Biochemist: The target is a DUF7149 domain-containing protein from Staphylococcus pseudintermedius: MMSKEKLNTKAFQEIIAYYLNERLIYKNLEIKKVIITNGLSWFIIEAKEIEKYFFKNKNLIDLVTKFYNNQLSSNKTDFLYSEVIAPEIDKSIEKGITIAHFDLRHALKQGDKIEIKKII

The starting antibody Fv, numbered sequentially along each chain, is: VH: QVQLVQSGAEVKKPGASVKVSCKASGYSLDSRALSWVRQAPGQGIEWMGWIYPLVDYPNYAQKVQGRVTMTTDRSTSTAYMDLRSLRSDDTAVYYCARREGYDSDTSYYSDGLDVWGQGTTVTVSS VL: DVVMTQSPLSLPVTLGQPASISCRSSQSLSASKGYAYLNWFQQRPGQSPRRLIYKASNRASGVPDRFSGSGSGTDFTLKISRVEAEDVGFYYCMQTLDEPYTFGGGTKVEIK

Structural biologist: All the structures and binding effects we discuss are computed predictions, not laboratory measurements.

Biochemist: What does VH L54M + VL T96S do?

Structural biologist: It ranks better and becomes the current lead. VH Met54 still lies against target Ser74 and Phe79, without leucine's contacts to Ser73 and Lys76. VL Ser96 keeps a backbone hydrogen bond to target Lys91, which now also bonds to VL Tyr101, while VH Tyr108 reaches target Asp90. The benefit may come from these neighbors settling differently.

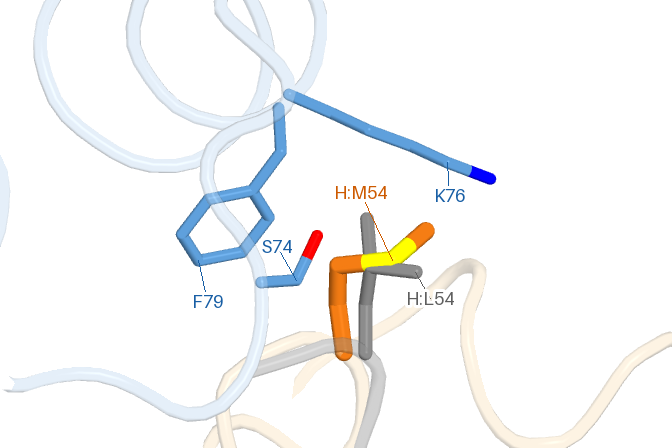
VH L54M beside target Ser74, Lys76 and Phe79, with the old side chain gray, the new one orange and target residues blue. Dashes in these pictures mark polar contacts in a single prediction; some don't hold up in repeat predictions, and the text doesn't count them.

Biochemist: And VH R32A + VL K33A?

Structural biologist: That is a predicted loss. VH Arg32 only grazes target Glu83, as does its replacement. VL Lys33 has no stable contact, and alanine there just brushes target Glu94. The contacts don't explain the decline.

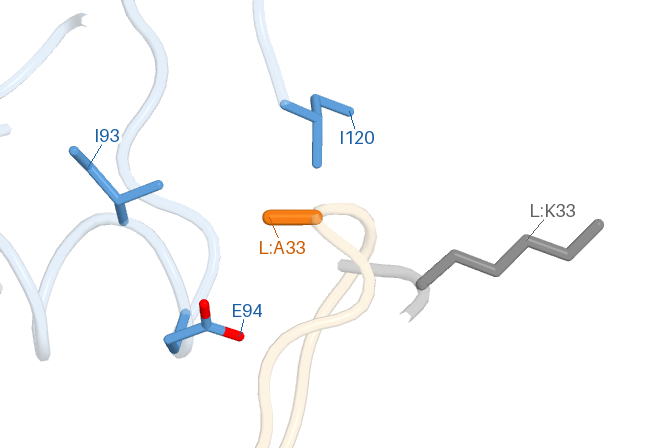
VL K33A near target Ile93 and Glu94, with the old binder superimposed on the new pose.

Biochemist: How does VH V55T + VH Y57R fare?

Structural biologist: It ranks far worse, and the binder can't be placed reliably. In the current lead, VH Val55 sits against target Leu72, Ser74 and Phe79, while VH Tyr57 hydrogen-bonds to target Asp62 and contacts Leu63, Lys66 and Leu72. Adding polarity and charge to this stretch of CDR-H2 may suit that largely hydrophobic surface poorly.

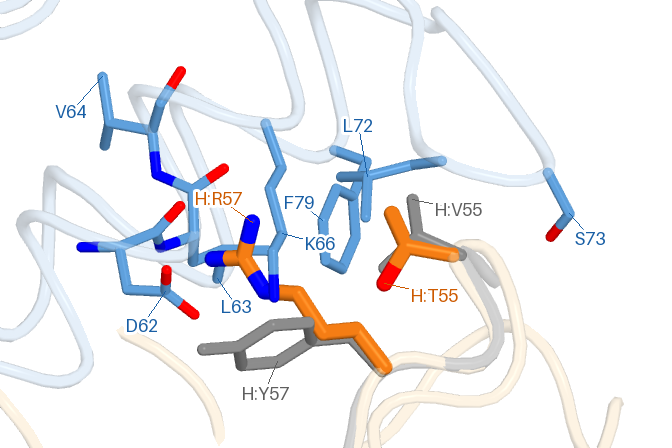
VH V55T + VH Y57R overlaid on the earlier pose, near target Asp62, Leu63, Leu72 and Phe79.

Biochemist: What about VH Y57S + VL Y37R?

Structural biologist: Predicted binding is weaker. The small VH Ser57 loses the bond to target Asp62 and hardly reaches Leu63 and Leu72. VL Arg37 forms a salt bridge with target Glu94, but puts positive charge beside Lys91, whose backbone the tyrosine hydrogen-bonds. Either mutation could be responsible.

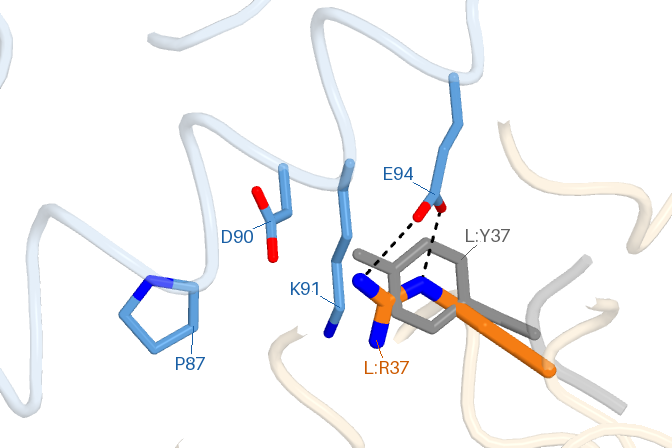
VL Y37R with target Asp90, Lys91 and Glu94.

Biochemist: And VH Y57M + VL Y101R?

Structural biologist: The calculation disfavors it. VH Met57 retains much of the tyrosine's packing, but not its hydrogen bond to target Asp62. VL Arg101 replaces a hydrogen bond to target Lys91 with likely charge repulsion, and VL Ser96 loses its bond to that lysine too.

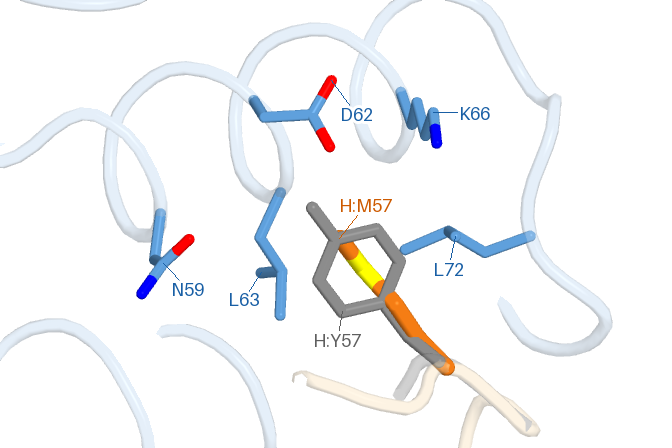
VH Y57M among target Asp62, Leu63, Lys66 and Leu72.

Biochemist: What happens with VH G112S + VL A31G?

Structural biologist: The modelled interaction gets stronger, making this the current lead. VH position 112 has no lasting target contact with either residue. In CDR-L1, VL Gly31 gives up alanine's backbone bond and most of its contact with target Glu94, while VL Lys33 settles against target Ile93 and Glu94. Glycine's flexibility may let the loop adjust, though an indirect effect of the serine is also possible.

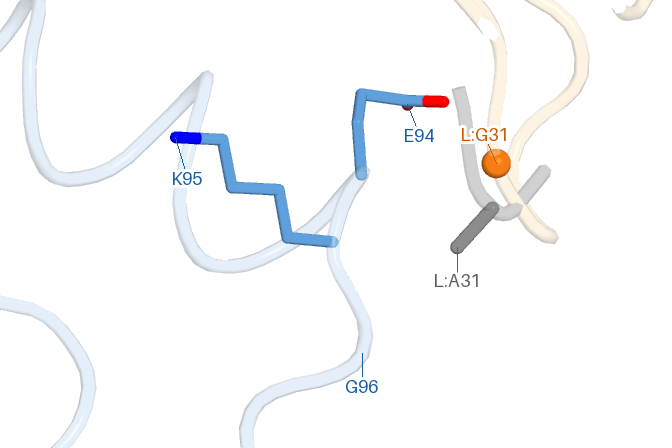
VL A31G beside target Glu94, Lys95 and Gly96.

Biochemist: How about VH Y109F + VL S96F?

Structural biologist: It gives a large predicted loss. In CDR-H3, VH Phe109 still meets target Pro87 and Asp90, but loses the Ala86 contact and the backbone bond to Asp90. VL Phe96 keeps its backbone bond to target Lys91, yet a ring in place of serine may crowd the surrounding loops. Their effects can't be separated here.

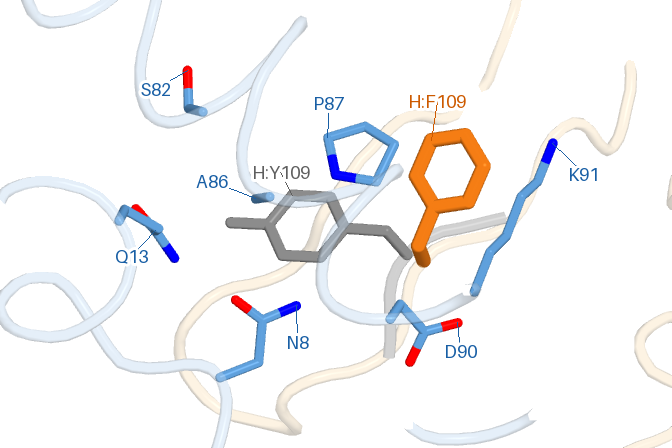
VH Y109F with target Ala86, Pro87 and Asp90.

Biochemist: What does VH V55Y + VL K33A give?

Structural biologist: A predicted gain, so this becomes the current lead. VH Tyr55 keeps valine's contacts, extends to target Leu63, Phe67 and Leu80, and hydrogen-bonds to the backbone of Lys76 and Leu80. Its ring seems to fill a hydrophobic hollow while its hydroxyl finds polar partners. VL Ala33 keeps its contacts with target Glu94 but loses Ile93. Tyrosine is the more plausible contributor, although this variant doesn't isolate it.

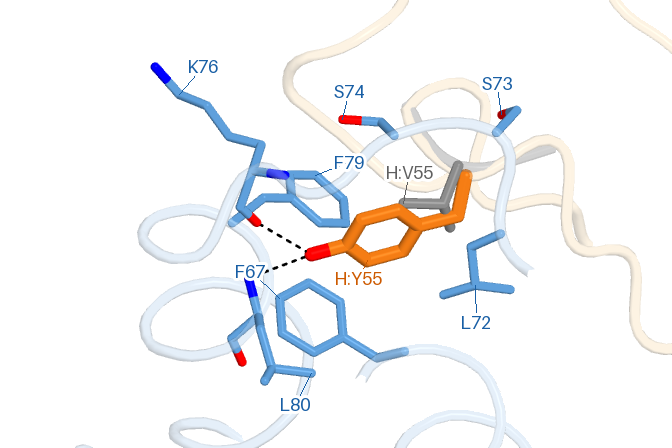
VH V55Y among target Phe67, Leu72, Lys76, Phe79 and Leu80.

Biochemist: And VH M54Q + VH Y109G?

Structural biologist: It ranks about the same, so the current lead stays. VH Gln54 covers target Ser74, Lys76 and Phe79 as methionine does, adding a hydrogen bond to Ser74. VH Gly109 loses the ring's packing but retains the backbone bond to target Asp90. Either that ring is dispensable or the mutations offset each other.

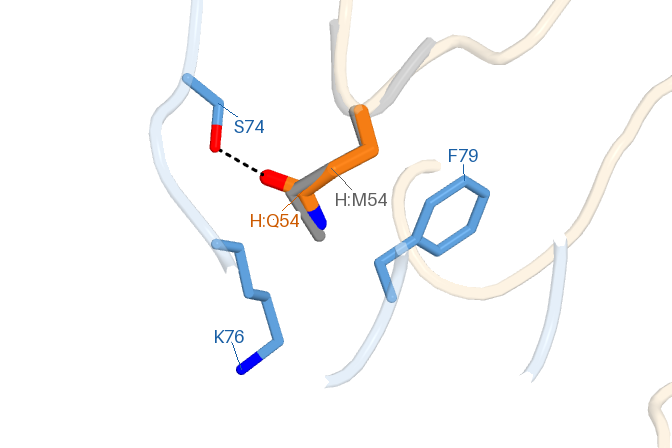
VH M54Q next to target Ser74, Lys76 and Phe79.

Biochemist: What about VH S31R + VL Y35E?

Structural biologist: Predicted binding is essentially unchanged, and neither mutation is kept. VH Arg31, like serine, only skims target Phe79 and Glu83. VL Glu35 makes closer contact with target Glu94 than tyrosine does, including a backbone hydrogen bond, but neighboring negative charges might cancel any benefit.

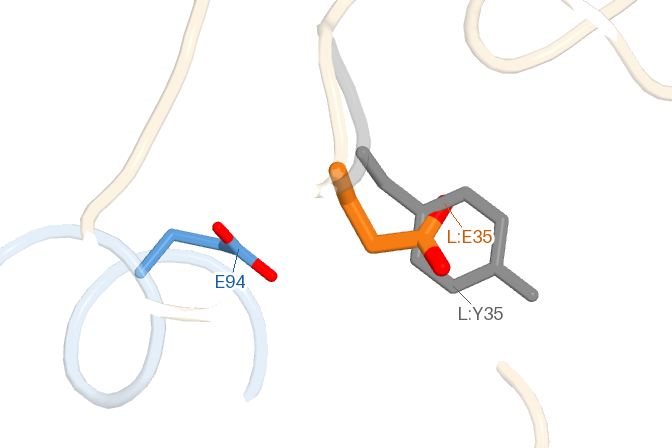
VL Y35E beside target Glu94.

Biochemist: How does VH S31L + VH Y109N compare?

Structural biologist: It ranks about level with the current lead, which stays. VH Leu31 remains peripheral. VH Asn109 keeps contact with target Ala86 and Pro87 and the backbone bond to Asp90, again suggesting that a ring is optional. Even losing the salt bridge from VH Arg99 to target Glu83 brings no evident net cost.

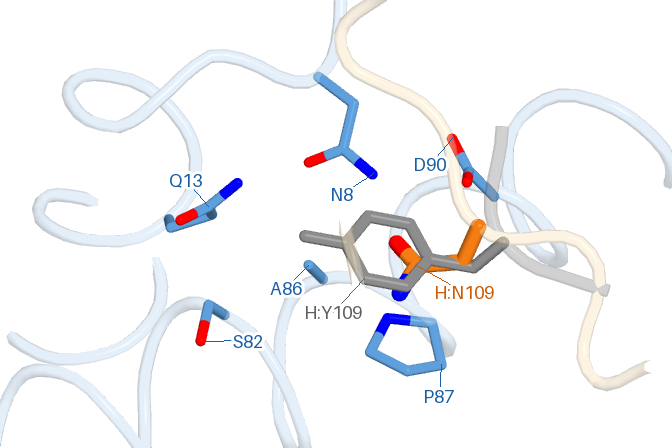
VH Y109N with target Ser82, Ala86, Pro87 and Asp90.

Biochemist: And VH Y55I + VL S30L?

Structural biologist: The modelled interaction gets much weaker. VH Ile55 is hydrophobic, but no longer reaches target Phe67 or Leu80 and has no hydroxyl for the backbone of Lys76 and Leu80. The bond between VH Asn59 and target Asn59 also goes. VL Leu30 adds packing against target Glu94 and Lys95, so the missing tyrosine seems the likelier cause.

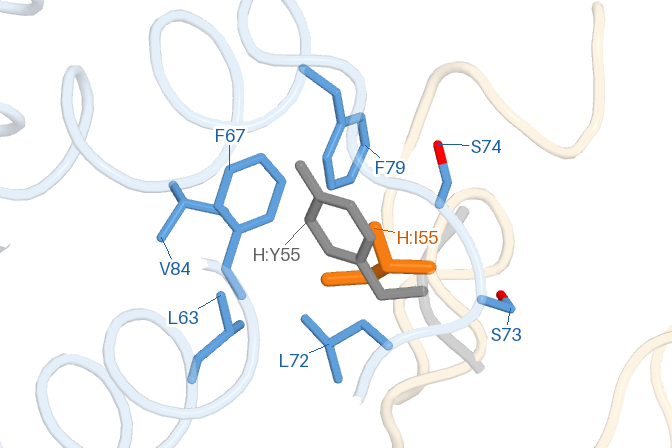
VH Y55I among target Leu63, Phe67, Leu72 and Phe79.

Biochemist: What does VH Y57F + VL L97E do?

Structural biologist: There is no clear predicted change, so it isn't carried forward. VH Phe57 rests against target Asp62 and Leu63 without the hydrogen bond, suggesting that the ring matters more than the hydroxyl. VL Glu97 loses leucine's packing against target Lys91, but keeps the backbone bond to it and the contact with Lys95.

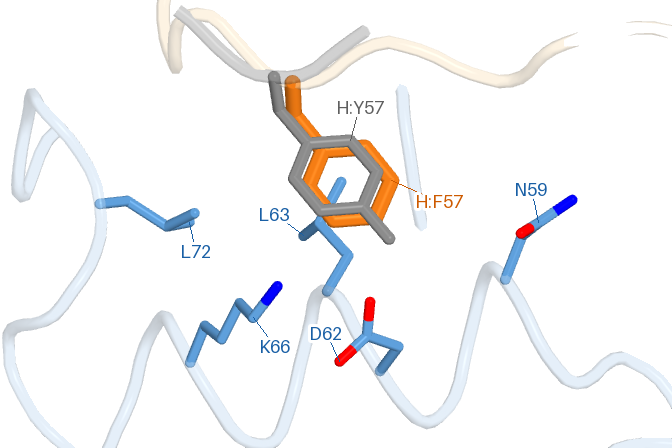
VH Y57F beside target Asp62 and Leu63.

Biochemist: How about VH Y57M + VH D111F?

Structural biologist: This variant ranks worse. VH Met57 lets go of target Asp62 and lies against Leu63, Lys66 and Leu72. VH Phe111 touches target Pro87 and Lys91, but sacrifices aspartate's salt bridge to that lysine. The new packing apparently can't replace what the pair removes.

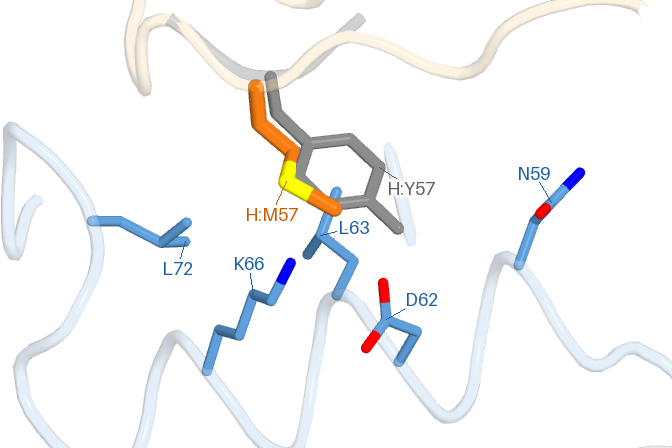
VH Y57M near target Asp62, Leu63, Lys66 and Leu72.

Biochemist: What happens with VH Y55V + VL S96T?

Structural biologist: Restoring these starting residues is disfavored by the calculation. VL Thr96 keeps the backbone bond to target Lys91. VH Val55 loses target Leu63, Phe67 and Leu80, along with the hydroxyl's hydrogen bonds, and VH Asp56 loses its backbone bond to target Ser73. That again points toward the tyrosine.

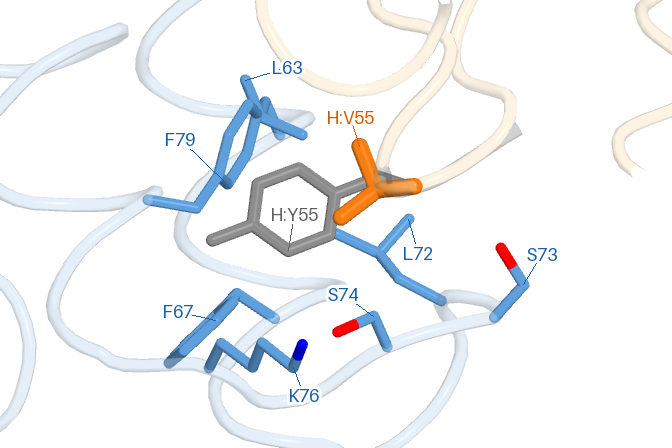
VH Y55V with target Leu63, Phe67, Leu72 and Phe79.

Biochemist: And VH M54L + VH Y55V?

Structural biologist: Predicted binding is far weaker. VH Val55 sheds the same contacts as before, while VH Leu54 gains a backbone bond to target Ser73 but loses Ser74 and Lys76. VH Tyr52 also leaves target Val84. The larger drop suggests that, alongside this valine, VH Met54 matters more than VL Ser96.

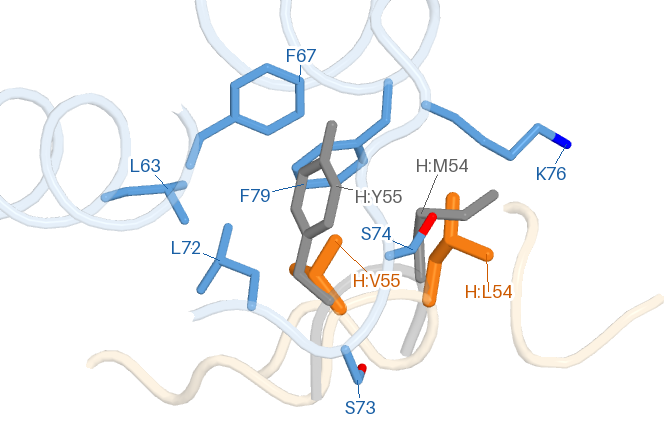
VH M54L + VH Y55V near target Phe67, Ser73, Ser74, Lys76 and Phe79.

Biochemist: What about VH Y52D + VL S96V?

Structural biologist: It ranks far worse, and the binder adopts a different pose. VH Tyr52 covers target Leu63, Phe79 and Val84, whereas aspartate pairs with target Arg23, close to the like-charged Glu51. VL Val96 loses the bond to target Lys91 and merely brushes Lys58. A charge is probably unwelcome on the original hydrophobic patch, though the valine may contribute.

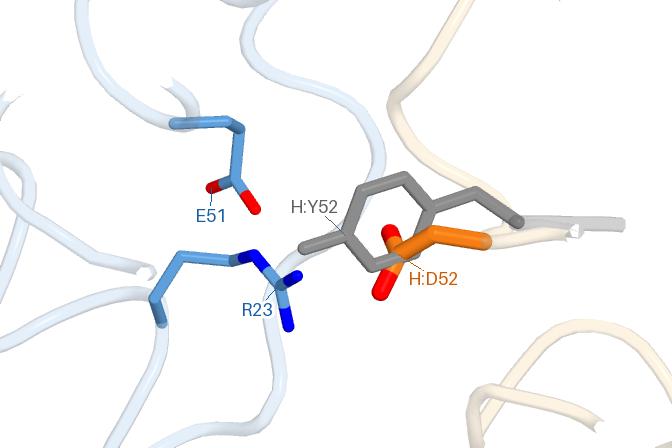
VH Y52D near target Arg23 and Glu51, with the old binder superimposed on the new pose.

Biochemist: Which design ranks best overall?

Structural biologist: The one carrying VH L54M + VH V55Y + VH G112S + VL A31G + VL K33A + VL T96S. It ranks far better than the start, and its interface is predicted with confidence.

Its sequence is: VH: QVQLVQSGAEVKKPGASVKVSCKASGYSLDSRALSWVRQAPGQGIEWMGWIYPMYDYPNYAQKVQGRVTMTTDRSTSTAYMDLRSLRSDDTAVYYCARREGYDSDTSYYSDSLDVWGQGTTVTVSS VL: DVVMTQSPLSLPVTLGQPASISCRSSQSLSGSAGYAYLNWFQQRPGQSPRRLIYKASNRASGVPDRFSGSGSGTDFTLKISRVEAEDVGFYYCMQSLDEPYTFGGGTKVEIK

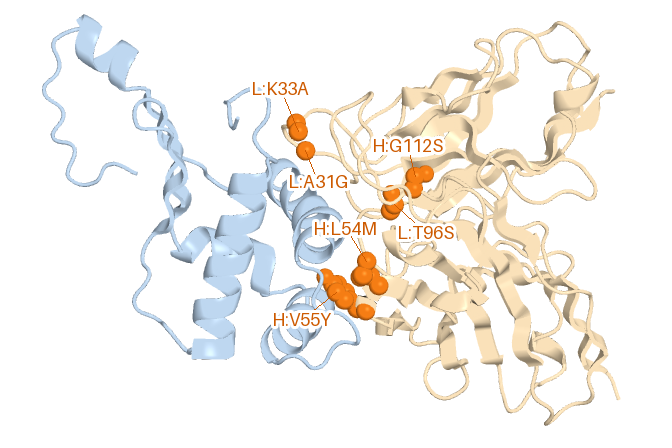
The final complex, with the target pale blue, the binder pale orange and side chains that differ from the start as orange spheres.

Biochemist: So what does this target want from a binder?

Structural biologist: Because the mutations come in pairs, individual preferences are inferences. The predictions chiefly favor an aromatic CDR-H2 over the hydrophobic surface around target Leu63, Phe67 and Phe79. That means tyrosine at VH 52, tyrosine or phenylalanine at VH 57, and especially tyrosine at VH 55, which combines reach with hydrogen bonds to the target backbone. A long, flexible side chain such as methionine suits VH 54.

On the charged side of the site, they favor VH Asp111 opposite target Lys91 and VL Tyr37 against target Lys91 and Glu94. VL Asp98 pairs with target Lys95, although no variant tests it. Small residues at VL 31, 33 and 96 fit where the backbone supplies the hydrogen bonds. At VH 109, too, the backbone bond to target Asp90 seems to matter more than the ring.

The predictions disfavor variants that shrink VH 55, remove the ring at VH 57, put charge on the hydrophobic patch, place arginine beside target Lys91 or add bulk at VL 96.